# Antibody Fv mutations against a thioredoxin family protein

The target is a thioredoxin family protein from Actinomycetes: MRVELLYFDGCPSWREAESRLIVALGRACGTSTVERVCVTDEAHAATLEFPGSPTFRVDGADLFPAADAVAGLSCRLYRTPEGLSGAPTVAQLVEALAGR

The starting Fv, with heavy (H:) and light (L:) chains each numbered sequentially: VH: EVKLVESGGGLVKPGGSLKLSCAASGFTFSSYWMSWVRQSPEKRLEWVAEVRTGRNRKYYPDTVTGRFTISRDNAKNILYLEMSSLRSEDTAMYYCTRSKTYASSGLALDYWGQGTLVTVSA VL: DILLTQSPASLSASVGETVTITCRASENIKKLLAWYQQKQGKSPQLLVYNADSLEEGVPSRFSGSGSDTQFSLKINTLQPEDFGTYYCQHRYGYSLTFGGGTKLEIK

The predicted pose of the binder on its target:
């Protein structure tokens, strides 16, 4: 299993998102290996079909697929029990990893 | 074993049409971006179409835009290239290709079929 | 679009020699470059991705290097089966671009 965190430095939520992802991987899979992929410009975002920062991929597939996602060098929002956030909760990440 | 097998090439006159097929096996076809790359008699490689996953977004270079249409049938594991208004410069070996799925790989083309030859000649 | 310029266009070398092929990009492409080998009568095969990552099953005498605009493919201790044409390739936005190729002939 190969886990990638795609991020854009202009959206600071990726740091907290990574911390939450590491915790979730420990709970769901017993591993904490995460590969960071920095997305640096709009062409790179287009190449990767990057829907915004942060994006979580396992074996190349988005953990939170959205049919209307648009590639771009932008901040991504996740719906959580507390409302829209720059990162999913640990519980949401655990559930997404388990449903794989 | 990953396999990509192209078919549908042949001899056609300028202005004509052809439809190429690529039968894929040995992997989860719907999870991979798929492309067509052609090689001219001068051995130049040129990308001519790509279809991605999910919404099946399709992309083309200016050289073929409006004349070529890529499509995929995920139920049958077949990639297609419909070519119309063919010109002599479209004469080439046409390869079906698969992209790697990982962002960290630069999405390189890790498998290529044997190719199918298209000849456009009066 | 990004232009990829390969050099040399062709070269001849003897078995056992070490050769280096270069690829220059017209803009900074980071490490987003792949190398392919095409033996005569066959389809291209991936050798190197992400500038310096060797594809599984490719002999270790092949190595890629470089970043930004300057890239190289090195073949140590050339073998008879290494003759053919080598291409660099890049993805930029929604496009894929290939270099013009380098034909390697064994003396």

All structures here are computational predictions, and each effect is calculated from the modelled interface rather than measured.

## H:S104D

In CDR-H3, H:Ser104 hydrogen-bonds to the target's Arg2, Glu4 and Glu35. What happens when it becomes aspartate?

The predicted effect is negative, so the starting design remains the running best. Aspartate forms a salt bridge with Arg2 and keeps the backbone bond to Glu4, but loses serine's side-chain bonds to both glutamates. Its charge now lies near Glu35, and repulsion probably outweighs the new bridge.

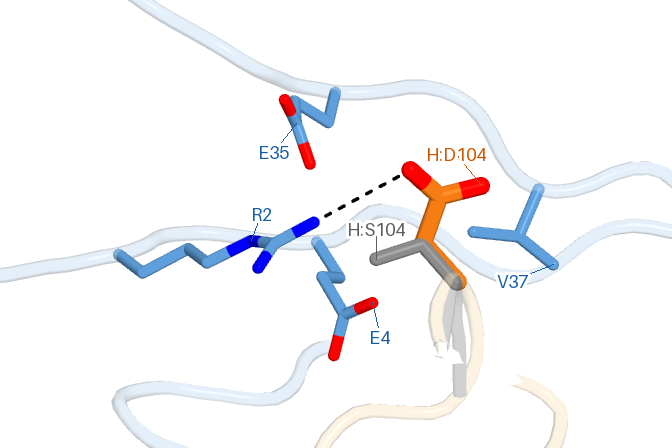
H:S104D beside the target's Arg2, Glu4 and Glu35, with the old side chain gray, the new one orange and target residues blue. In every panel, a dashed line is a polar contact in that particular model; the text goes by what most predictions agree on, which may be fewer bonds.

## H:Y102F

H:Tyr102, also in CDR-H3, lies against the target's Arg2, Glu4 and Asp59. What does removing its hydroxyl do?

The predicted effect is neutral, and tyrosine stays. Phenylalanine loses touch with Glu4 but still rests on Arg2 and Asp59, which suggests that the hydroxyl adds little.

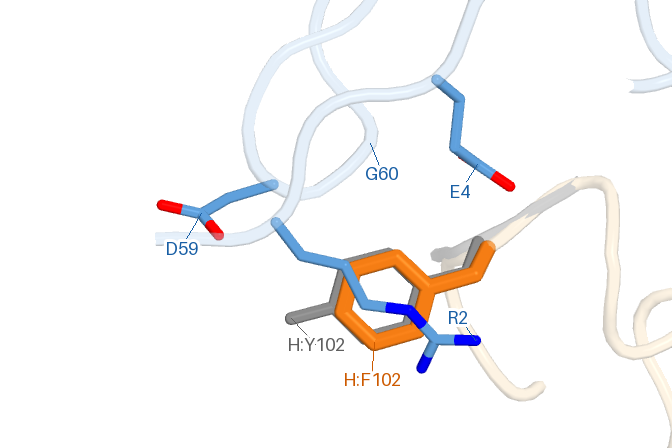
H:Y102F with the target's Arg2, Glu4 and Asp59.

## H:R52Y

H:Arg52 in CDR-H2 lies against the target's Glu49, forms a salt bridge with it, and hydrogen-bonds to the backbone of Ala46. How does tyrosine fare here?

This candidate is dropped, with a strongly negative predicted effect. The model cannot place the antibody reliably, so the new contacts are unknown. A rigid, uncharged ring may be a poor substitute for a flexible, positive side chain beside Glu49.

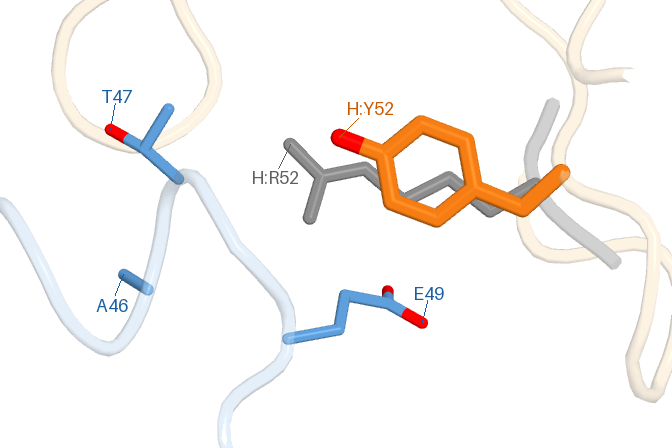
H:R52Y with the target's Ala46, Thr47 and Glu49.

## H:A103Q

H:Ala103 in CDR-H3 nestles against the target's Leu6, Val37 and Leu48, while its backbone hydrogen-bonds to Glu4. What follows from glutamine?

The predicted effect is strongly negative, and alanine is retained. Glutamine keeps the backbone bond and touches Leu48 and Arg57, but leaves Leu6 and Val37. Neighboring H:Tyr102 also loses Glu4. A long polar side chain seems ill suited to this small hydrophobic patch.

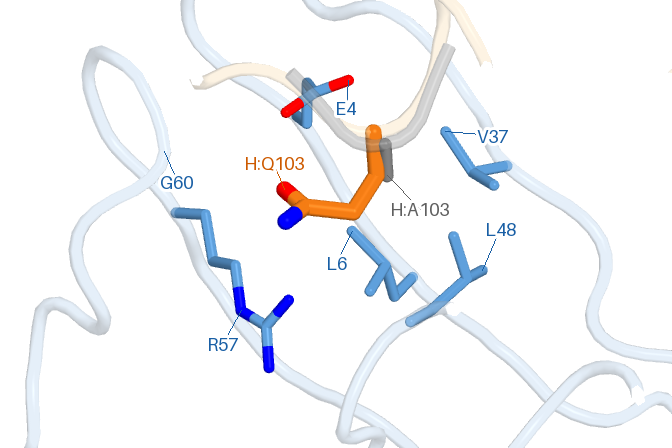
H:A103Q among the target's Leu6, Val37, Leu48 and Arg57.

## H:A103I

How does isoleucine compare with H:Ala103 against the same target residues, Leu6, Val37 and Leu48?

It has a negative predicted effect and is set aside. Isoleucine touches all three, plus Glu4, but H:Tyr102 loses Glu4 and Asp59, and H:Ser104 loses its bond to Arg2. The added bulk probably disturbs the rest of the loop.

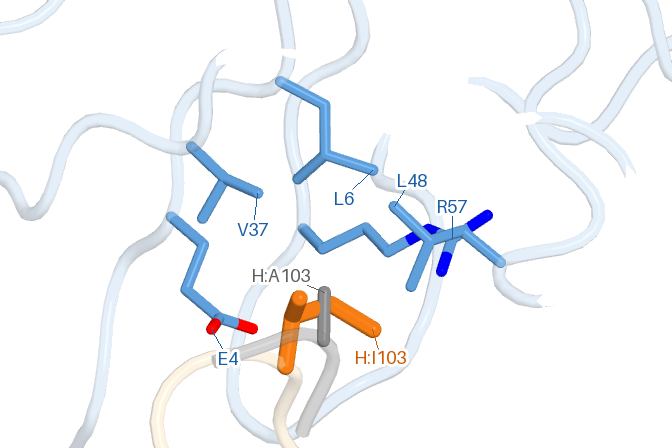
H:A103I among the target's Glu4, Leu6, Val37 and Leu48.

## H:L107I

H:Leu107 in CDR-H3 rests on Thr47 and Leu48 of a target helix. What comes of switching to its isomer, isoleucine?

The predicted effect is negligible, so leucine stays. Isoleucine keeps Leu48 and gives up Thr47, a contact that appears to matter little by itself.

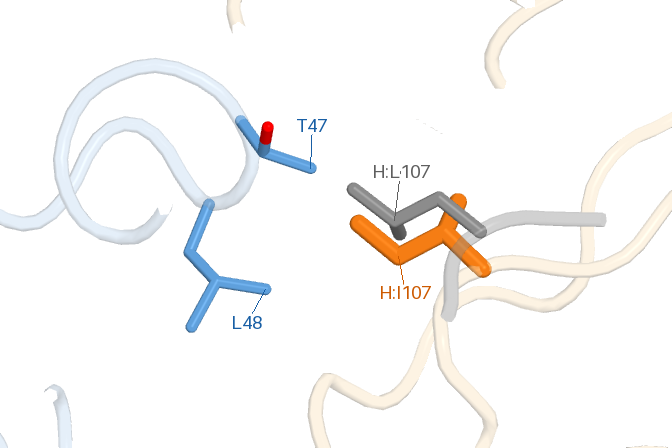
H:L107I against the target's Thr47 and Leu48.

## L:G93P

L:Gly93 in CDR-L3 hydrogen-bonds through its backbone to the target's Thr47. What does proline do here?

On balance the predicted effect is neutral, and glycine remains. Proline, which has no backbone NH, loses the Thr47 bonds and leans on Ala43 and Ala46 instead. H:Arg52 loses its Ala46 bond and its packing on Glu49, and H:Leu107 leaves Thr47. The new nonpolar contacts may offset these losses.

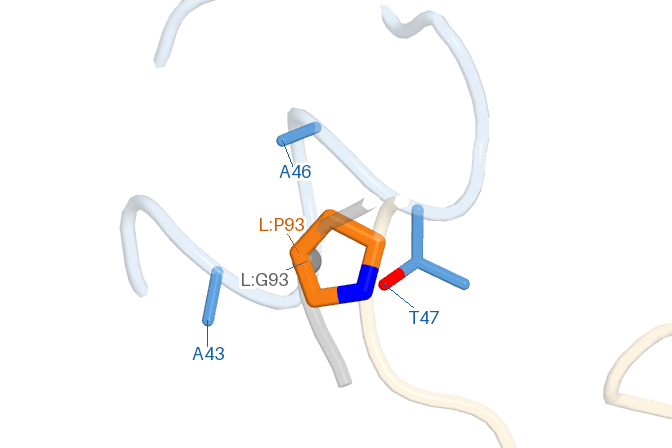
L:G93P beside the target's Ala43, Ala46 and Thr47.

## H:A103Y

What is the result of putting tyrosine where H:Ala103 meets the target's Leu6, Val37 and Leu48?

The predicted effect is negative, leaving the running best unchanged. Tyrosine touches Leu48, Arg57 and Gly60 and hydrogen-bonds to Arg57, but abandons Leu6 and Val37. H:Tyr102 loses Glu4 and Asp59, and H:Leu107 loses Thr47. The ring is probably too large for alanine's niche.

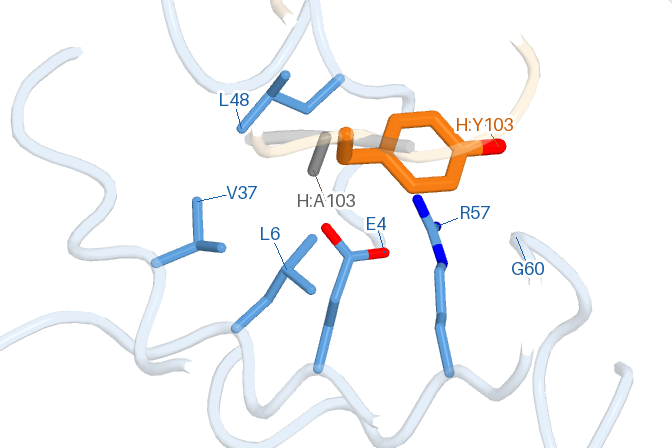
H:A103Y with the target's Leu6, Val37, Leu48, Arg57 and Gly60.

## L:Y94V

L:Tyr94 in CDR-L3 leans on the target's Ala46. How does the smaller valine perform?

With a neutral predicted effect, the mutation is not adopted. Valine makes no consistent contact with the target, so tyrosine's touch on Ala46 seems dispensable.

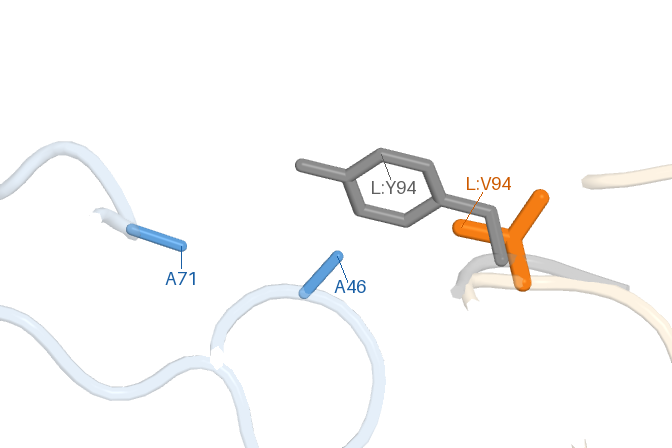
L:Y94V near the target's Ala46 and Ala71.

## H:R52I

H:Arg52 pairs with the target's Glu49 and reaches the backbone of Ala46. What happens with isoleucine in its place?

The predicted effect is severely negative, and arginine stays. As with tyrosine, no dependable binding arrangement emerges. A short, branched hydrocarbon presumably lacks the reach and charge that suit this acidic spot.

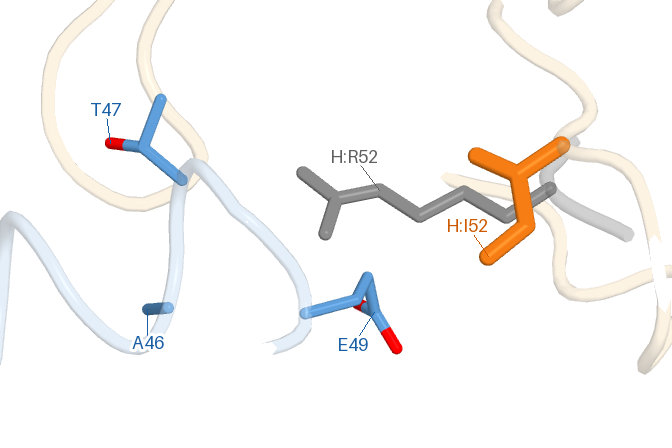
H:R52I with the target's Ala46, Thr47 and Glu49.

## L:K30R

L:Lys30 in CDR-L1 forms a salt bridge with Asp41 in a target loop. How does arginine compare?

The predicted effect is essentially nil, so lysine is kept. Arginine preserves the bridge and adds a hydrogen bond to Thr40. Either positive residue seems adequate, and the extra bond brings no evident gain.

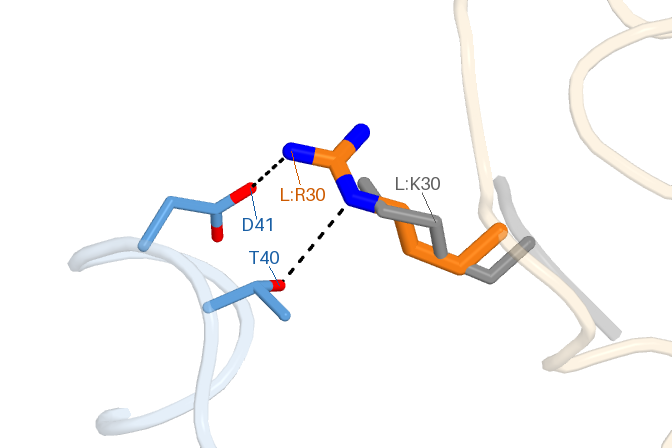
L:K30R beside the target's Thr40 and Asp41.

## H:T101P

H:Thr101 in CDR-H3 only grazes the target's Asp59 and Gly60. What does proline bring about?

The predicted effect is positive, and this candidate becomes the running best. Proline likewise just brushes those residues, while H:Arg52 loses its Ala46 bond and H:Tyr102 loses Glu4. The contacts do not explain the gain. One possibility is that proline, by restricting the backbone, holds the loop in a favorable shape.

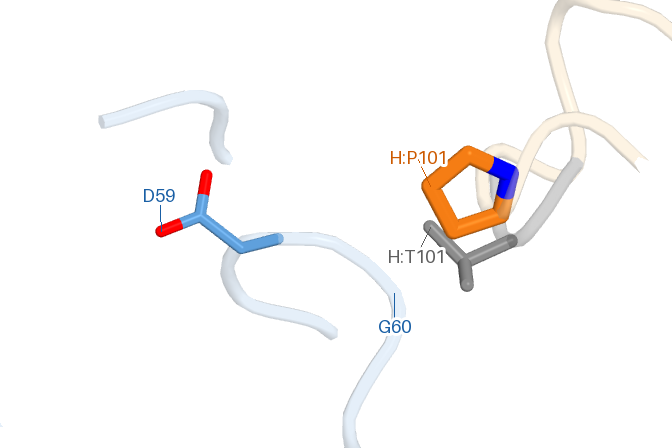
H:T101P near the target's Asp59 and Gly60.

## H:Y102G

In the running best, H:Tyr102 rests on the target's Arg2 and Asp59. What happens when glycine replaces it?

A large negative effect is predicted, and the candidate is discarded. Glycine makes only glancing contact with Glu4 and Gly60. Removing the side chain leaves Arg2 and Asp59 uncovered and may also loosen the loop.

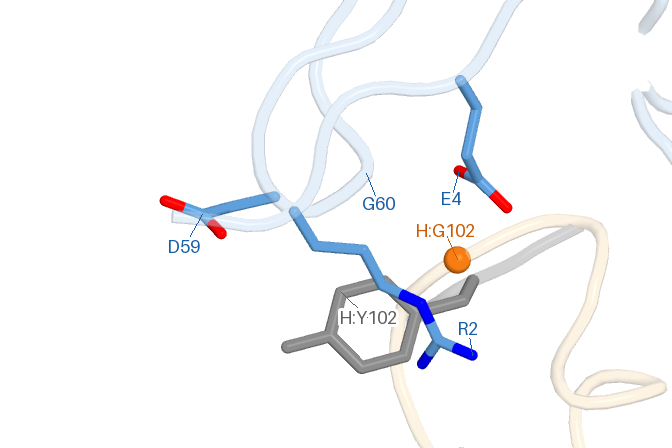
H:Y102G with the target's Arg2, Glu4, Asp59 and Gly60.

## H:R52K

H:Arg52 still lies against the target's Glu49 and forms a salt bridge with it. How does lysine do?

The predicted effect is neutral, and arginine is retained. Lysine stays against Glu49 without the bridge, while H:Arg55 loses a bond to the target's Ala67 backbone and H:Leu107 leaves Thr47. Taken with the tyrosine and isoleucine results, this suggests that a long, flexible, positive side chain matters more than the particular bridge.

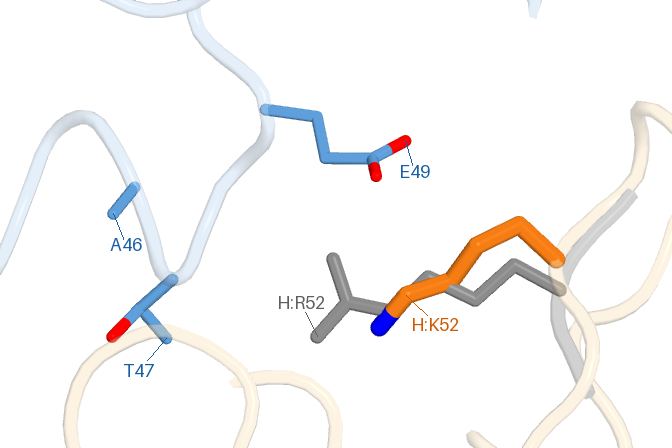
H:R52K with the target's Ala46, Thr47 and Glu49.

## H:A103V

H:Ala103 continues to touch the target's Leu6, Val37 and Leu48. What is the outcome with valine?

The predicted effect is sharply negative, so alanine stays. Valine keeps all of alanine's contacts, and H:Arg57 gains a bond to the target's Ala69 backbone, but H:Leu107 loses Thr47 and L:Leu32 loses His44. Crowding may shift the antibody on the helix, although these changes hardly explain so large a drop. Every larger residue tried here does worse than alanine, but the penalty does not track size.

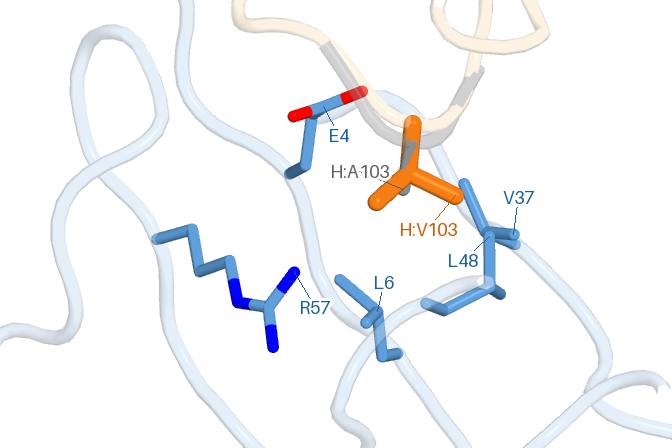
H:A103V among the target's Leu6, Val37 and Leu48.

## L:Y94Q

What results from exchanging L:Tyr94, which rests on the target's Ala46, for glutamine?

Little changes: the predicted effect is neutral, and tyrosine remains. Glutamine scarcely reaches Ala46. Like valine, it suggests that this position contributes little.

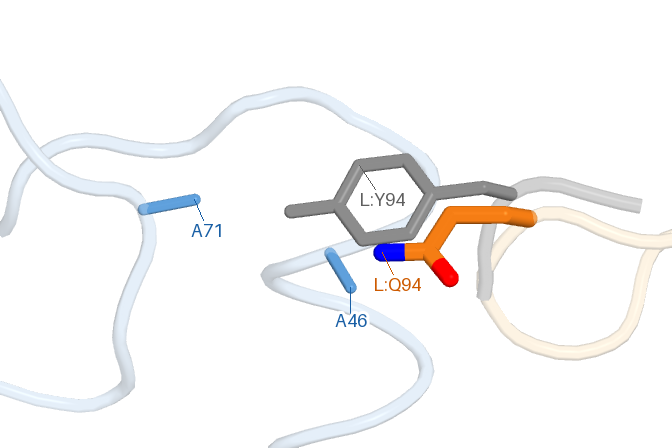
L:Y94Q near the target's Ala46 and Ala71.

## H:Y102L

H:Tyr102 covers the target's Arg2 and Asp59. What does leucine do in its place?

Its predicted effect is positive, and it joins H:Pro101 in the running best. Leucine touches both residues and restores contact with Glu4. H:Arg52 regains its Ala46 bond, while H:Ser104 loses its bond to Arg2. The position seems to need bulk but no aromatic ring, and leucine may fit the nonpolar stems of these charged side chains more closely.

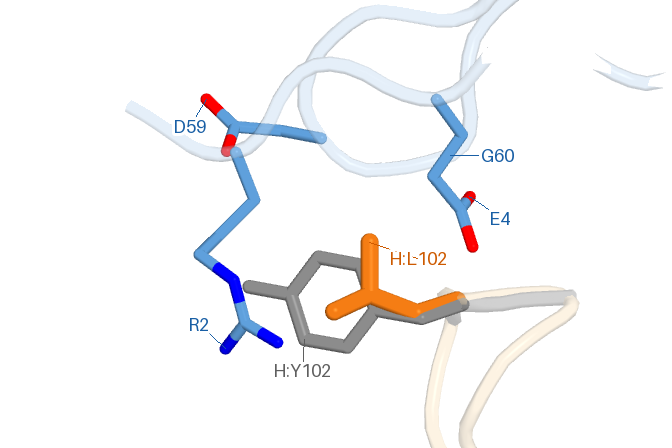
H:Y102L against the target's Arg2, Glu4 and Asp59.

## H:W33Y

H:Trp33 in CDR-H1 lies against the target's Glu49. What is the consequence of changing it to tyrosine?

The predicted effect is positive, and the mutation is carried forward. Tyrosine hydrogen-bonds to Glu49, although H:Arg52 loses its Ala46 bond. A hydroxyl donating to the carboxylate probably suits this residue better than contact with tryptophan's ring.

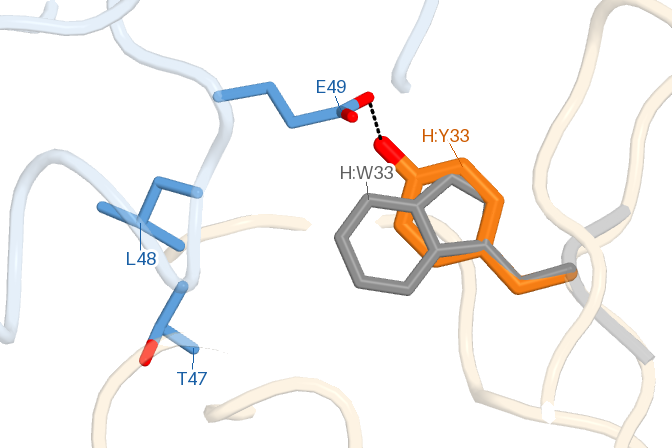
H:W33Y with the target's Thr47, Leu48 and Glu49.

## The final design

The best design overall carries H:W33Y/H:T101P/H:Y102L. It is predicted to be far better than the start, and its interface is modelled with confidence.

Its sequence is: VH: EVKLVESGGGLVKPGGSLKLSCAASGFTFSSYYMSWVRQSPEKRLEWVAEVRTGRNRKYYPDTVTGRFTISRDNAKNILYLEMSSLRSEDTAMYYCTRSKPLASSGLALDYWGQGTLVTVSA VL: DILLTQSPASLSASVGETVTITCRASENIKKLLAWYQQKQGKSPQLLVYNADSLEEGVPSRFSGSGSDTQFSLKINTLQPEDFGTYYCQHRYGYSLTFGGGTKLEIK

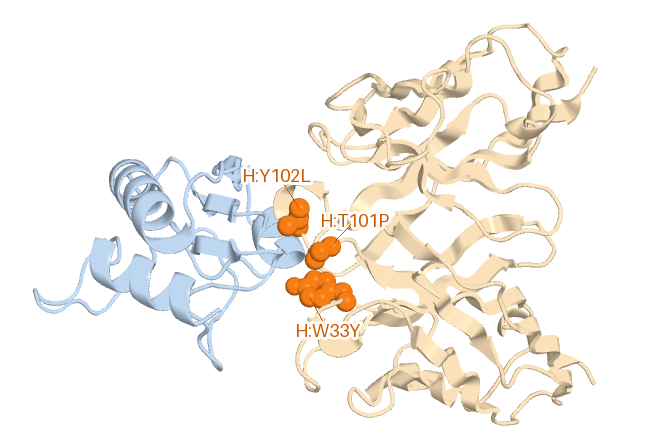
The whole final complex, with the target pale blue, the binder pale orange and the side chains that differ from the start as orange spheres.

## What this target wants from a binder

Around the target's Glu49, the predictions favor positive charge and hydrogen-bond donors. H:Arg52 and H:Arg57 form salt bridges there, and H:Tyr33 and H:Tyr59 add hydrogen bonds. Position H:52 accepts arginine or lysine, but tyrosine and isoleucine are best avoided.

In CDR-H3, the predictions favor proline at H:101, followed by a substantial nonpolar side chain over the target's Arg2, Glu4 and Asp59, with leucine the best tried at H:102. They favor alanine at H:103, against Leu6, Val37 and Leu48, and an uncharged serine at H:104 to bond with Glu4 and Glu35. The changes to avoid are glycine at H:102, added bulk at H:103 and negative charge at H:104.

Along the target's helix and the loop before it, the predictions are more permissive. Leucine or isoleucine serves at H:107, glycine or proline at L:93, and lysine or arginine at L:30 opposite Asp41, while L:94 tolerates both replacements tried.